Interviewer: What surface does this 74-residue minibinder cover?

Designer: An exposed strand and its neighbouring loops, where hydrophobic side chains lie among arginines. The target is an intracellular proteinase inhibitor BsuPI domain-containing protein from Roseisolibacter, possibly just one domain of it. All structures and binding effects here are computed, not measured.

Interviewer: The target sequence is MFACGGPLPHVGGELLATVRPGTPDSAKASSAGATHAPRPHRARGDTLVGAALSVHTEDGVEFALAVENPGKHRVELSFPDGRTKEFVVYDAAGHEVWRWSRGRLFTQNMQTKMLASGDSVVYAERWAAPAPGRYTVVAQLRSANYPIVKQSAFVVPATPATGAVAQLAAH

The starting binder, our first baseline, is QYKPEQFLYDAELLAEESEDNKITRYYKYKDDDELLKLTFELEDGKYKLKGAKNLNTDEDIKFKEEDDGSIRLI

True or false: P to L at position 4 with L to K at position 49 costs binding.

Designer: True, predicted binding falls sharply, and no reliable pose emerges. Binder P4 has no lasting target contact and L49 only grazes target L105, so the contacts explain little. The binder's own fold may suffer.

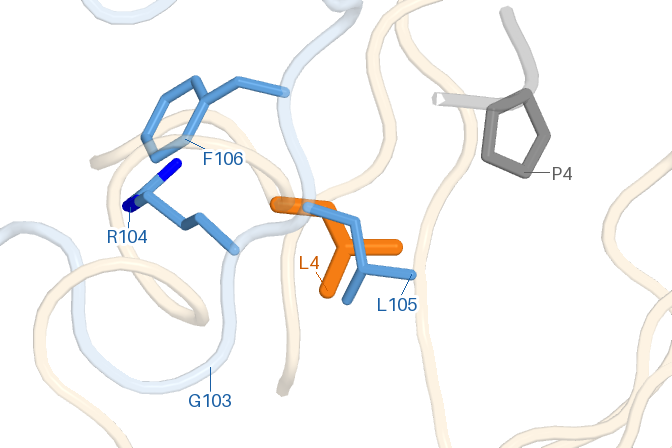
P to L at position 4, overlaid on the earlier pose near G103 to F106, with the old side chain gray, the new orange and target residues blue. Here and below, any dashes link polar atoms that lie close in one sampled model; a bond that most other predictions lack is treated as absent in the text.

Interviewer: Does L to N at position 8 with S to R at position 70 enhance affinity?

Designer: No, predicted affinity is greatly diminished, again without a dependable pose. In the baseline, binder L8 lies against target D81 and Q108 and pairs backbones with F106, which binder S70 also touches. Lost hydrophobic packing or arginine's bulk could be responsible.

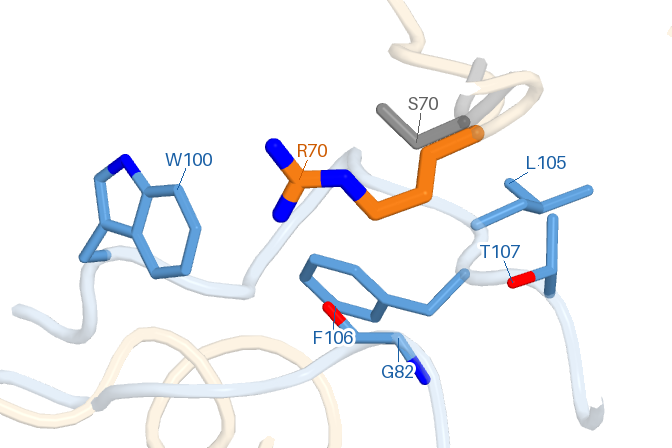
S to R at position 70, overlaid on the earlier pose near target W100, L105 and F106.

Interviewer: Does Y to T at position 9 bring stronger binding?

Designer: Yes, much stronger predicted binding, and this becomes the baseline. In the starting binder's loop, Y9 lies along target G103 to L105. T9 instead meets S101 and F106 and makes a backbone hydrogen bond with R104. The pose shifts: binder L8 gives up its bond to F106, while E5 gains bonds to Q108 and N109. The gain probably reflects this new strand alignment.

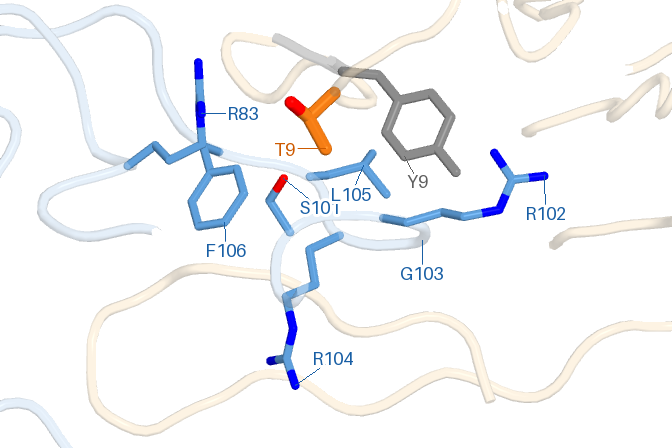
Y to T at position 9, beside target S101 to F106.

Interviewer: Does F to Y at position 7 with D to G at position 20 make it stick better?

Designer: Yes, predicted binding improves, and both changes carry forward. On the binder's first strand, Y7 keeps phenylalanine's backbone bond to target F106 and its contact with Q108. Position 20 stays clear of the target. Binder D10 no longer sits near the like-charged target E86, but the contacts offer no clear explanation.

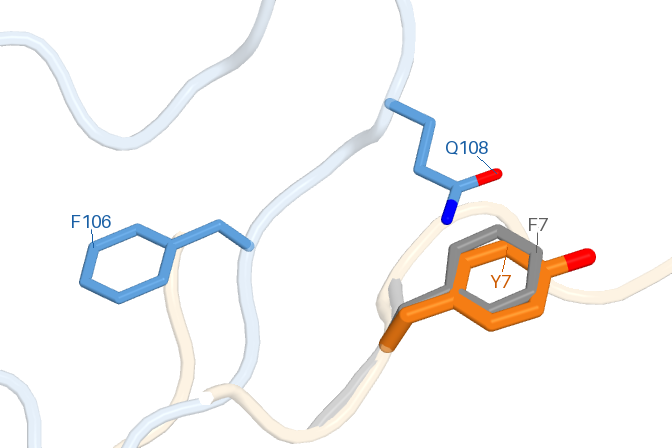
F to Y at position 7, beside target F106 and Q108, with the old binder overlaid on the new pose.

Interviewer: Say what Y to T at position 29 with R to D at position 72 does.

Designer: It greatly loosens the predicted interaction. Binder D72 turns a like-charge encounter with target R104 into a salt bridge. But T29 loses the tyrosine's contact with target R102, as binder E34 loses its salt bridge there. Holding R102 may matter more.

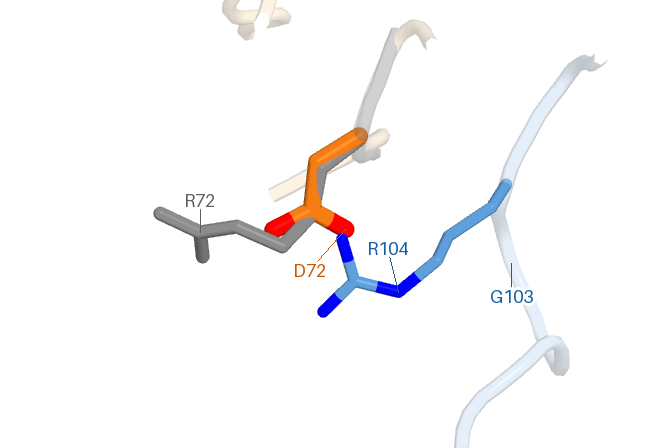
R to D at position 72, beside target G103 and R104.

Interviewer: True or false: D to E at position 31 with E to D at position 66 costs binding.

Designer: True, the prediction is weaker. Binder position 31, in a loop, keeps its salt bridge with target R102, and position 66 goes from brushing R104 to forming one with it. Those contacts don't explain the loss.

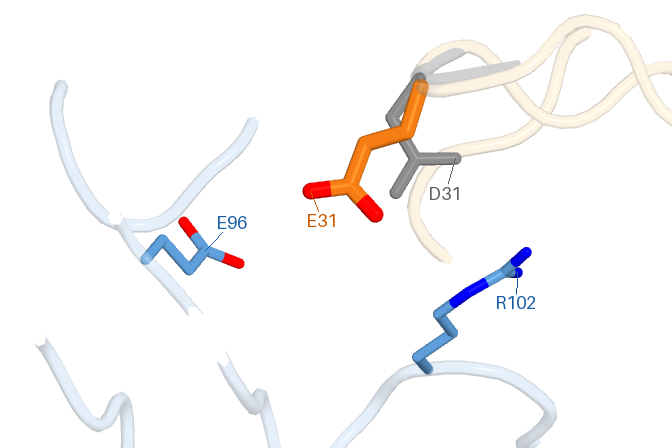
D to E at position 31, near target E96 and R102, with the old binder overlaid on the new pose.

Interviewer: Does Y to L at position 7 with L to A at position 73 enhance affinity?

Designer: No, computed affinity drops steeply and the pose becomes uncertain. Binder Y7 and L73 normally pair with target F106 and G103, and L73 also covers L105. Smaller side chains may leave both pairings poorly supported.

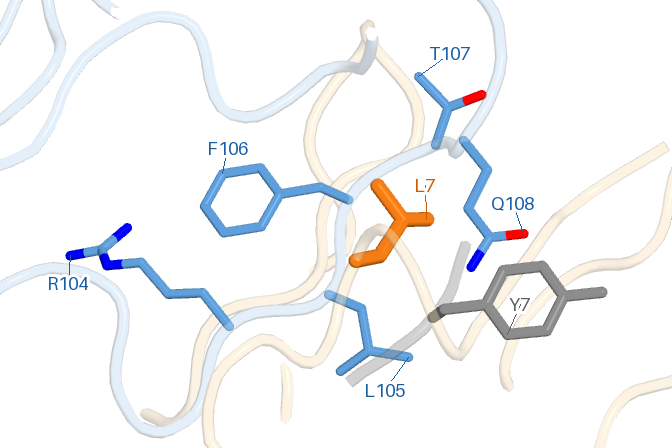
Y to L at position 7, overlaid on the earlier pose beside target R104 to Q108.

Interviewer: Does E to T at position 5 with D to W at position 10 bring stronger binding?

Designer: No, predicted binding matches the baseline, which stays. Binder T5 trades a hydrogen bond with target N109 for bonds to T107 and Q108. W10 gives up a salt bridge with R99 to lie against R102 and G103 and bond to R104's backbone, which binder T9 releases. Gains and losses seem to cancel.

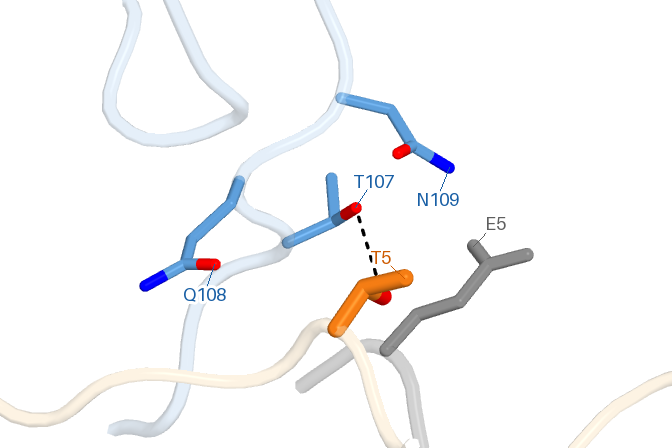
E to T at position 5, beside target T107, Q108 and N109.

Interviewer: Does E to N at position 5 with T to Y at position 9 make it stick better?

Designer: Yes, predicted binding improves, giving a new baseline. Binder N5 keeps the bond to target N109 and adds a backbone bond with Q108. Y9 retains threonine's contacts while reaching R83 and hydrogen-bonding to R99, although binder D10 loses its bridge there. Binder Y7 also gains a bond to target D81. Tyrosine seems to suit position 9 in this alignment, but either change could contribute.

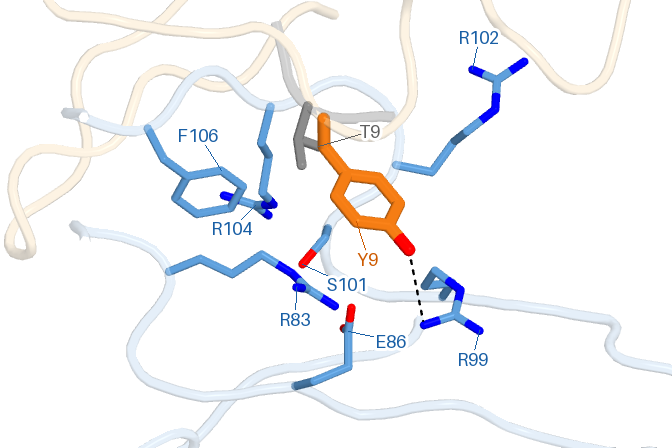
T to Y at position 9, among target R83, R99, S101, R104 and F106.

Interviewer: Say what L to M at position 38 with E to D at position 66 does.

Designer: Nothing notable; the predicted interaction holds, and neither is kept. Methionine, also hydrophobic, covers target L105 from the binder's fourth strand as leucine does. Binder D66 again bridges to target R104.

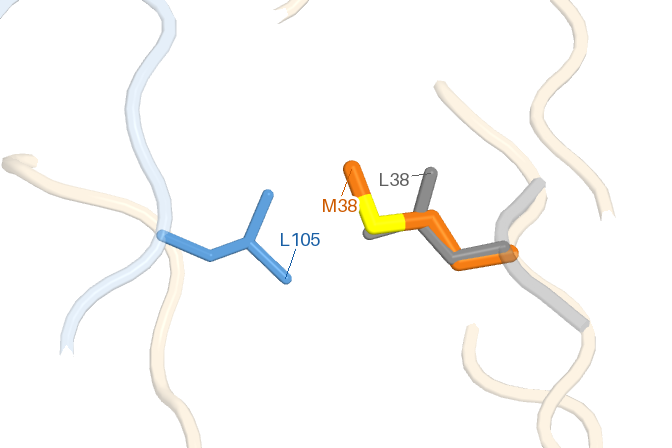
L to M at position 38, beside target L105.

Interviewer: True or false: Q to I at position 6 with I to S at position 71 costs binding.

Designer: True, the predicted loss is large. Binder position 6 slides from target L105 and F106 to F106 and T107. S71, on the binder's eighth strand, keeps its backbone bond to L105 but loses isoleucine's packing. Uncovering that leucine is a plausible cause, though binder D68 also loses a salt bridge with target K85.

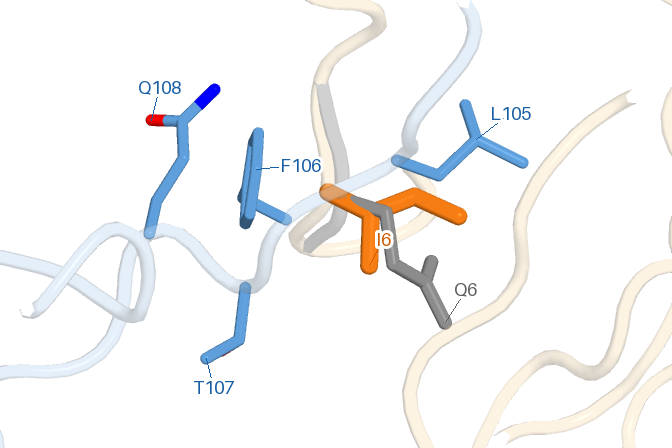
Q to I at position 6, beside target L105 to Q108.

Interviewer: Does E to D at position 66 alone enhance affinity?

Designer: No, predicted affinity is comparable, so E66 stays. Target R104 gains a salt bridge with binder D66 and a hydrogen bond with S70, without apparent benefit. That casts suspicion on position 31 in the earlier pairing, although the baseline then differs.

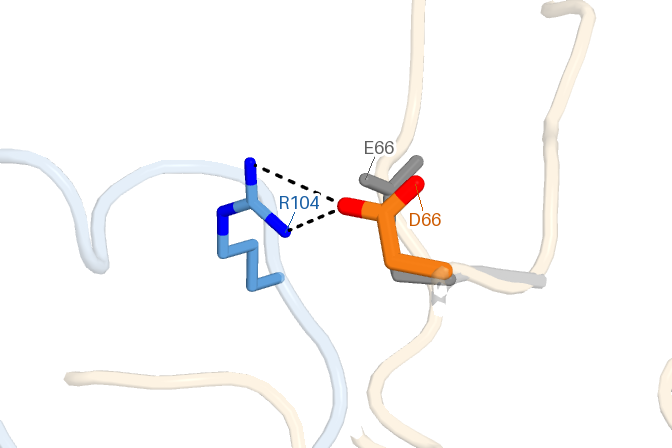
E to D at position 66, beside target R104, with the old binder overlaid on the new pose.

Interviewer: Does Y to N at position 2 with Q to V at position 6 bring stronger binding?

Designer: No, computed binding is about level, and the baseline stands. Binder position 2 makes no persistent contact either way, and V6 touches target L105 and F106 just as glutamine does.

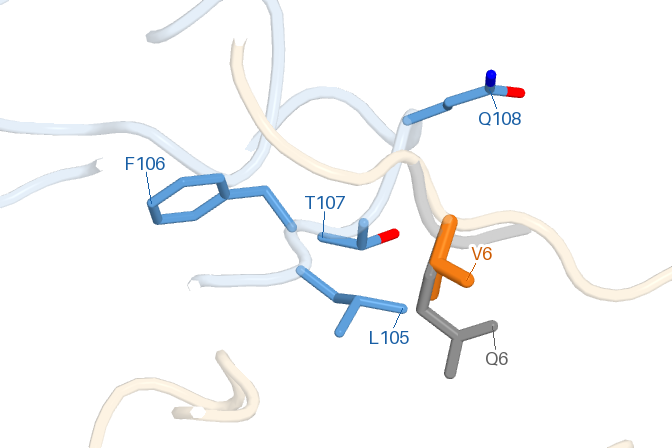
Q to V at position 6, beside target L105 to Q108.

Interviewer: Does I to V at position 71 make it stick better?

Designer: No, predicted binding stays roughly where it is, so I71 remains. Unlike serine, valine preserves both the backbone bond and the packing with target L105, suggesting that hydrophobic cover matters more than exact size.

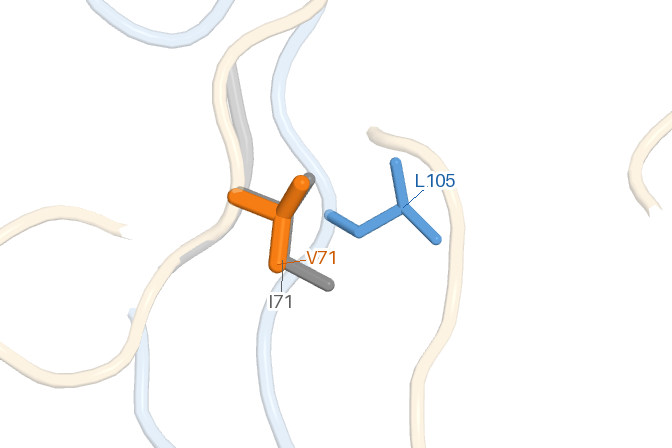
I to V at position 71, beside target L105.

Interviewer: Say what N to K at position 5 with Y to V at position 9 does.

Designer: It loosens the predicted interaction considerably. Both binder residues keep their backbone bonds, but K5 loses target N109, and V9 cannot reach R83 or R99. The pose shifts and binder F40 leaves target L105. Backbone pairing alone seems insufficient.

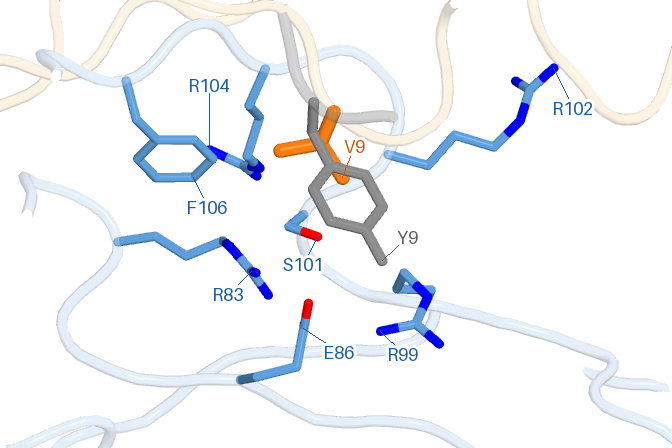
Y to V at position 9, among target R83, R99, S101, R104 and F106.

Interviewer: True or false: N to Y at position 5 with L to D at position 8 costs binding.

Designer: True, predicted binding falls a long way. Binder Y5 abandons target Q108 and N109 for L105 to T107, and D8 loses leucine's hold on G103 and L105. Binder Q6 now pairs with F106, suggesting that the strand slips, perhaps because a charge fits poorly beside L105.

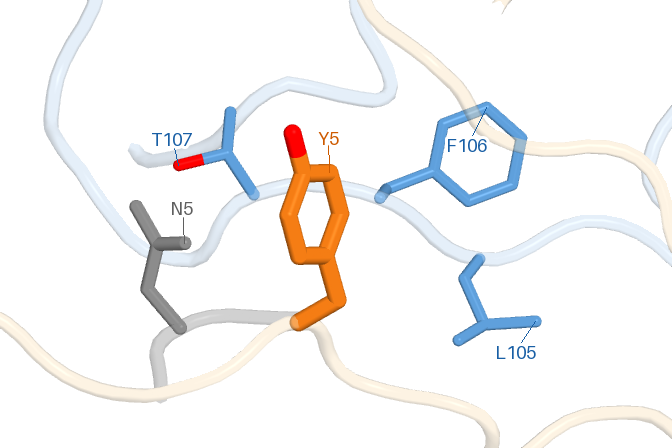
N to Y at position 5, beside target L105 to T107, with the old binder overlaid on the new pose.

Interviewer: Does Y to E at position 9 with D to R at position 31 enhance affinity?

Designer: No, predicted affinity is diminished. Binder E9 gains a salt bridge with target R83 but loses tyrosine's hold on R99. Binder R31 swaps a bridge with R102 for one with E96, approaching the positive R99. The new bridges apparently don't repay those losses.

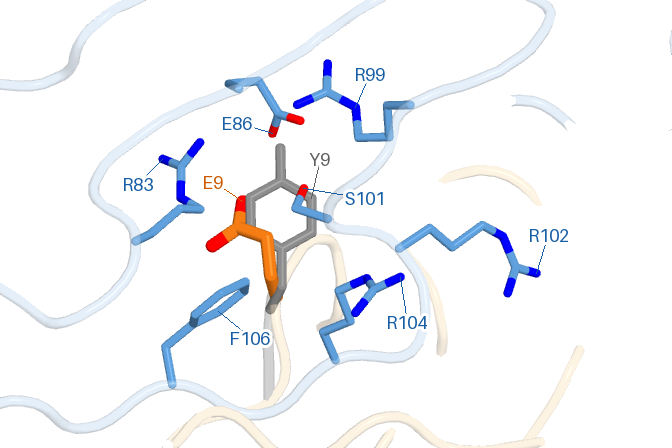
Y to E at position 9, among target R83, R99, S101, R104 and F106.

Interviewer: Which design comes out best?

Designer: The baseline from step nine, with a confident modelled interface and far stronger predicted binding than the start. It carries N5, Y7 and G20, with position 9 back at tyrosine.

Its sequence is QYKPNQYLYDAELLAEESEGNKITRYYKYKDDDELLKLTFELEDGKYKLKGAKNLNTDEDIKFKEEDDGSIRLI

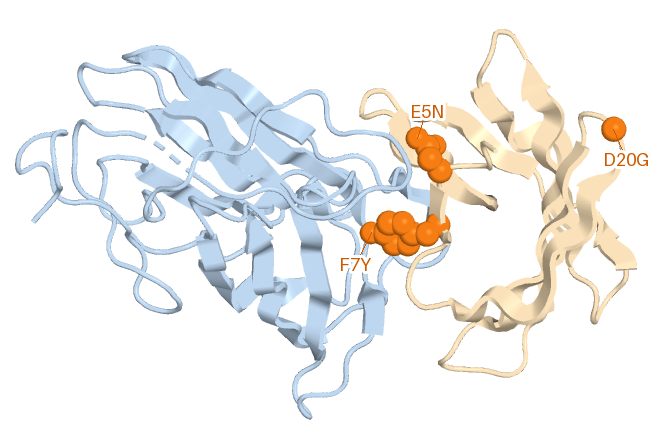
The final complex, with the target pale blue, the binder pale orange and side chains that differ from the start as orange spheres.

Interviewer: What does this target want from a binder?

Designer: The predictions favor backbone pairing on both sides of the target's exposed strand: binder positions 5, 7 and 9 with Q108, F106 and R104, and positions 71 and 73 with L105 and G103. They favor hydrophobic cover for target L105 from binder positions 8, 38, 40, 71 and 73, with methionine tolerated at 38 and valine at 71.

At the edges, they favor binder N5 bonding to target N109, Y7 reaching D81, Y9 lying against R83 and R99, and Y29, D31 and D32 around R102. Much of this rests on paired changes, so individual contributions are uncertain. The predictions argue against putting polar or smaller residues in place of L8 or L73, or serine at 71, and against sacrificing packing for a salt bridge.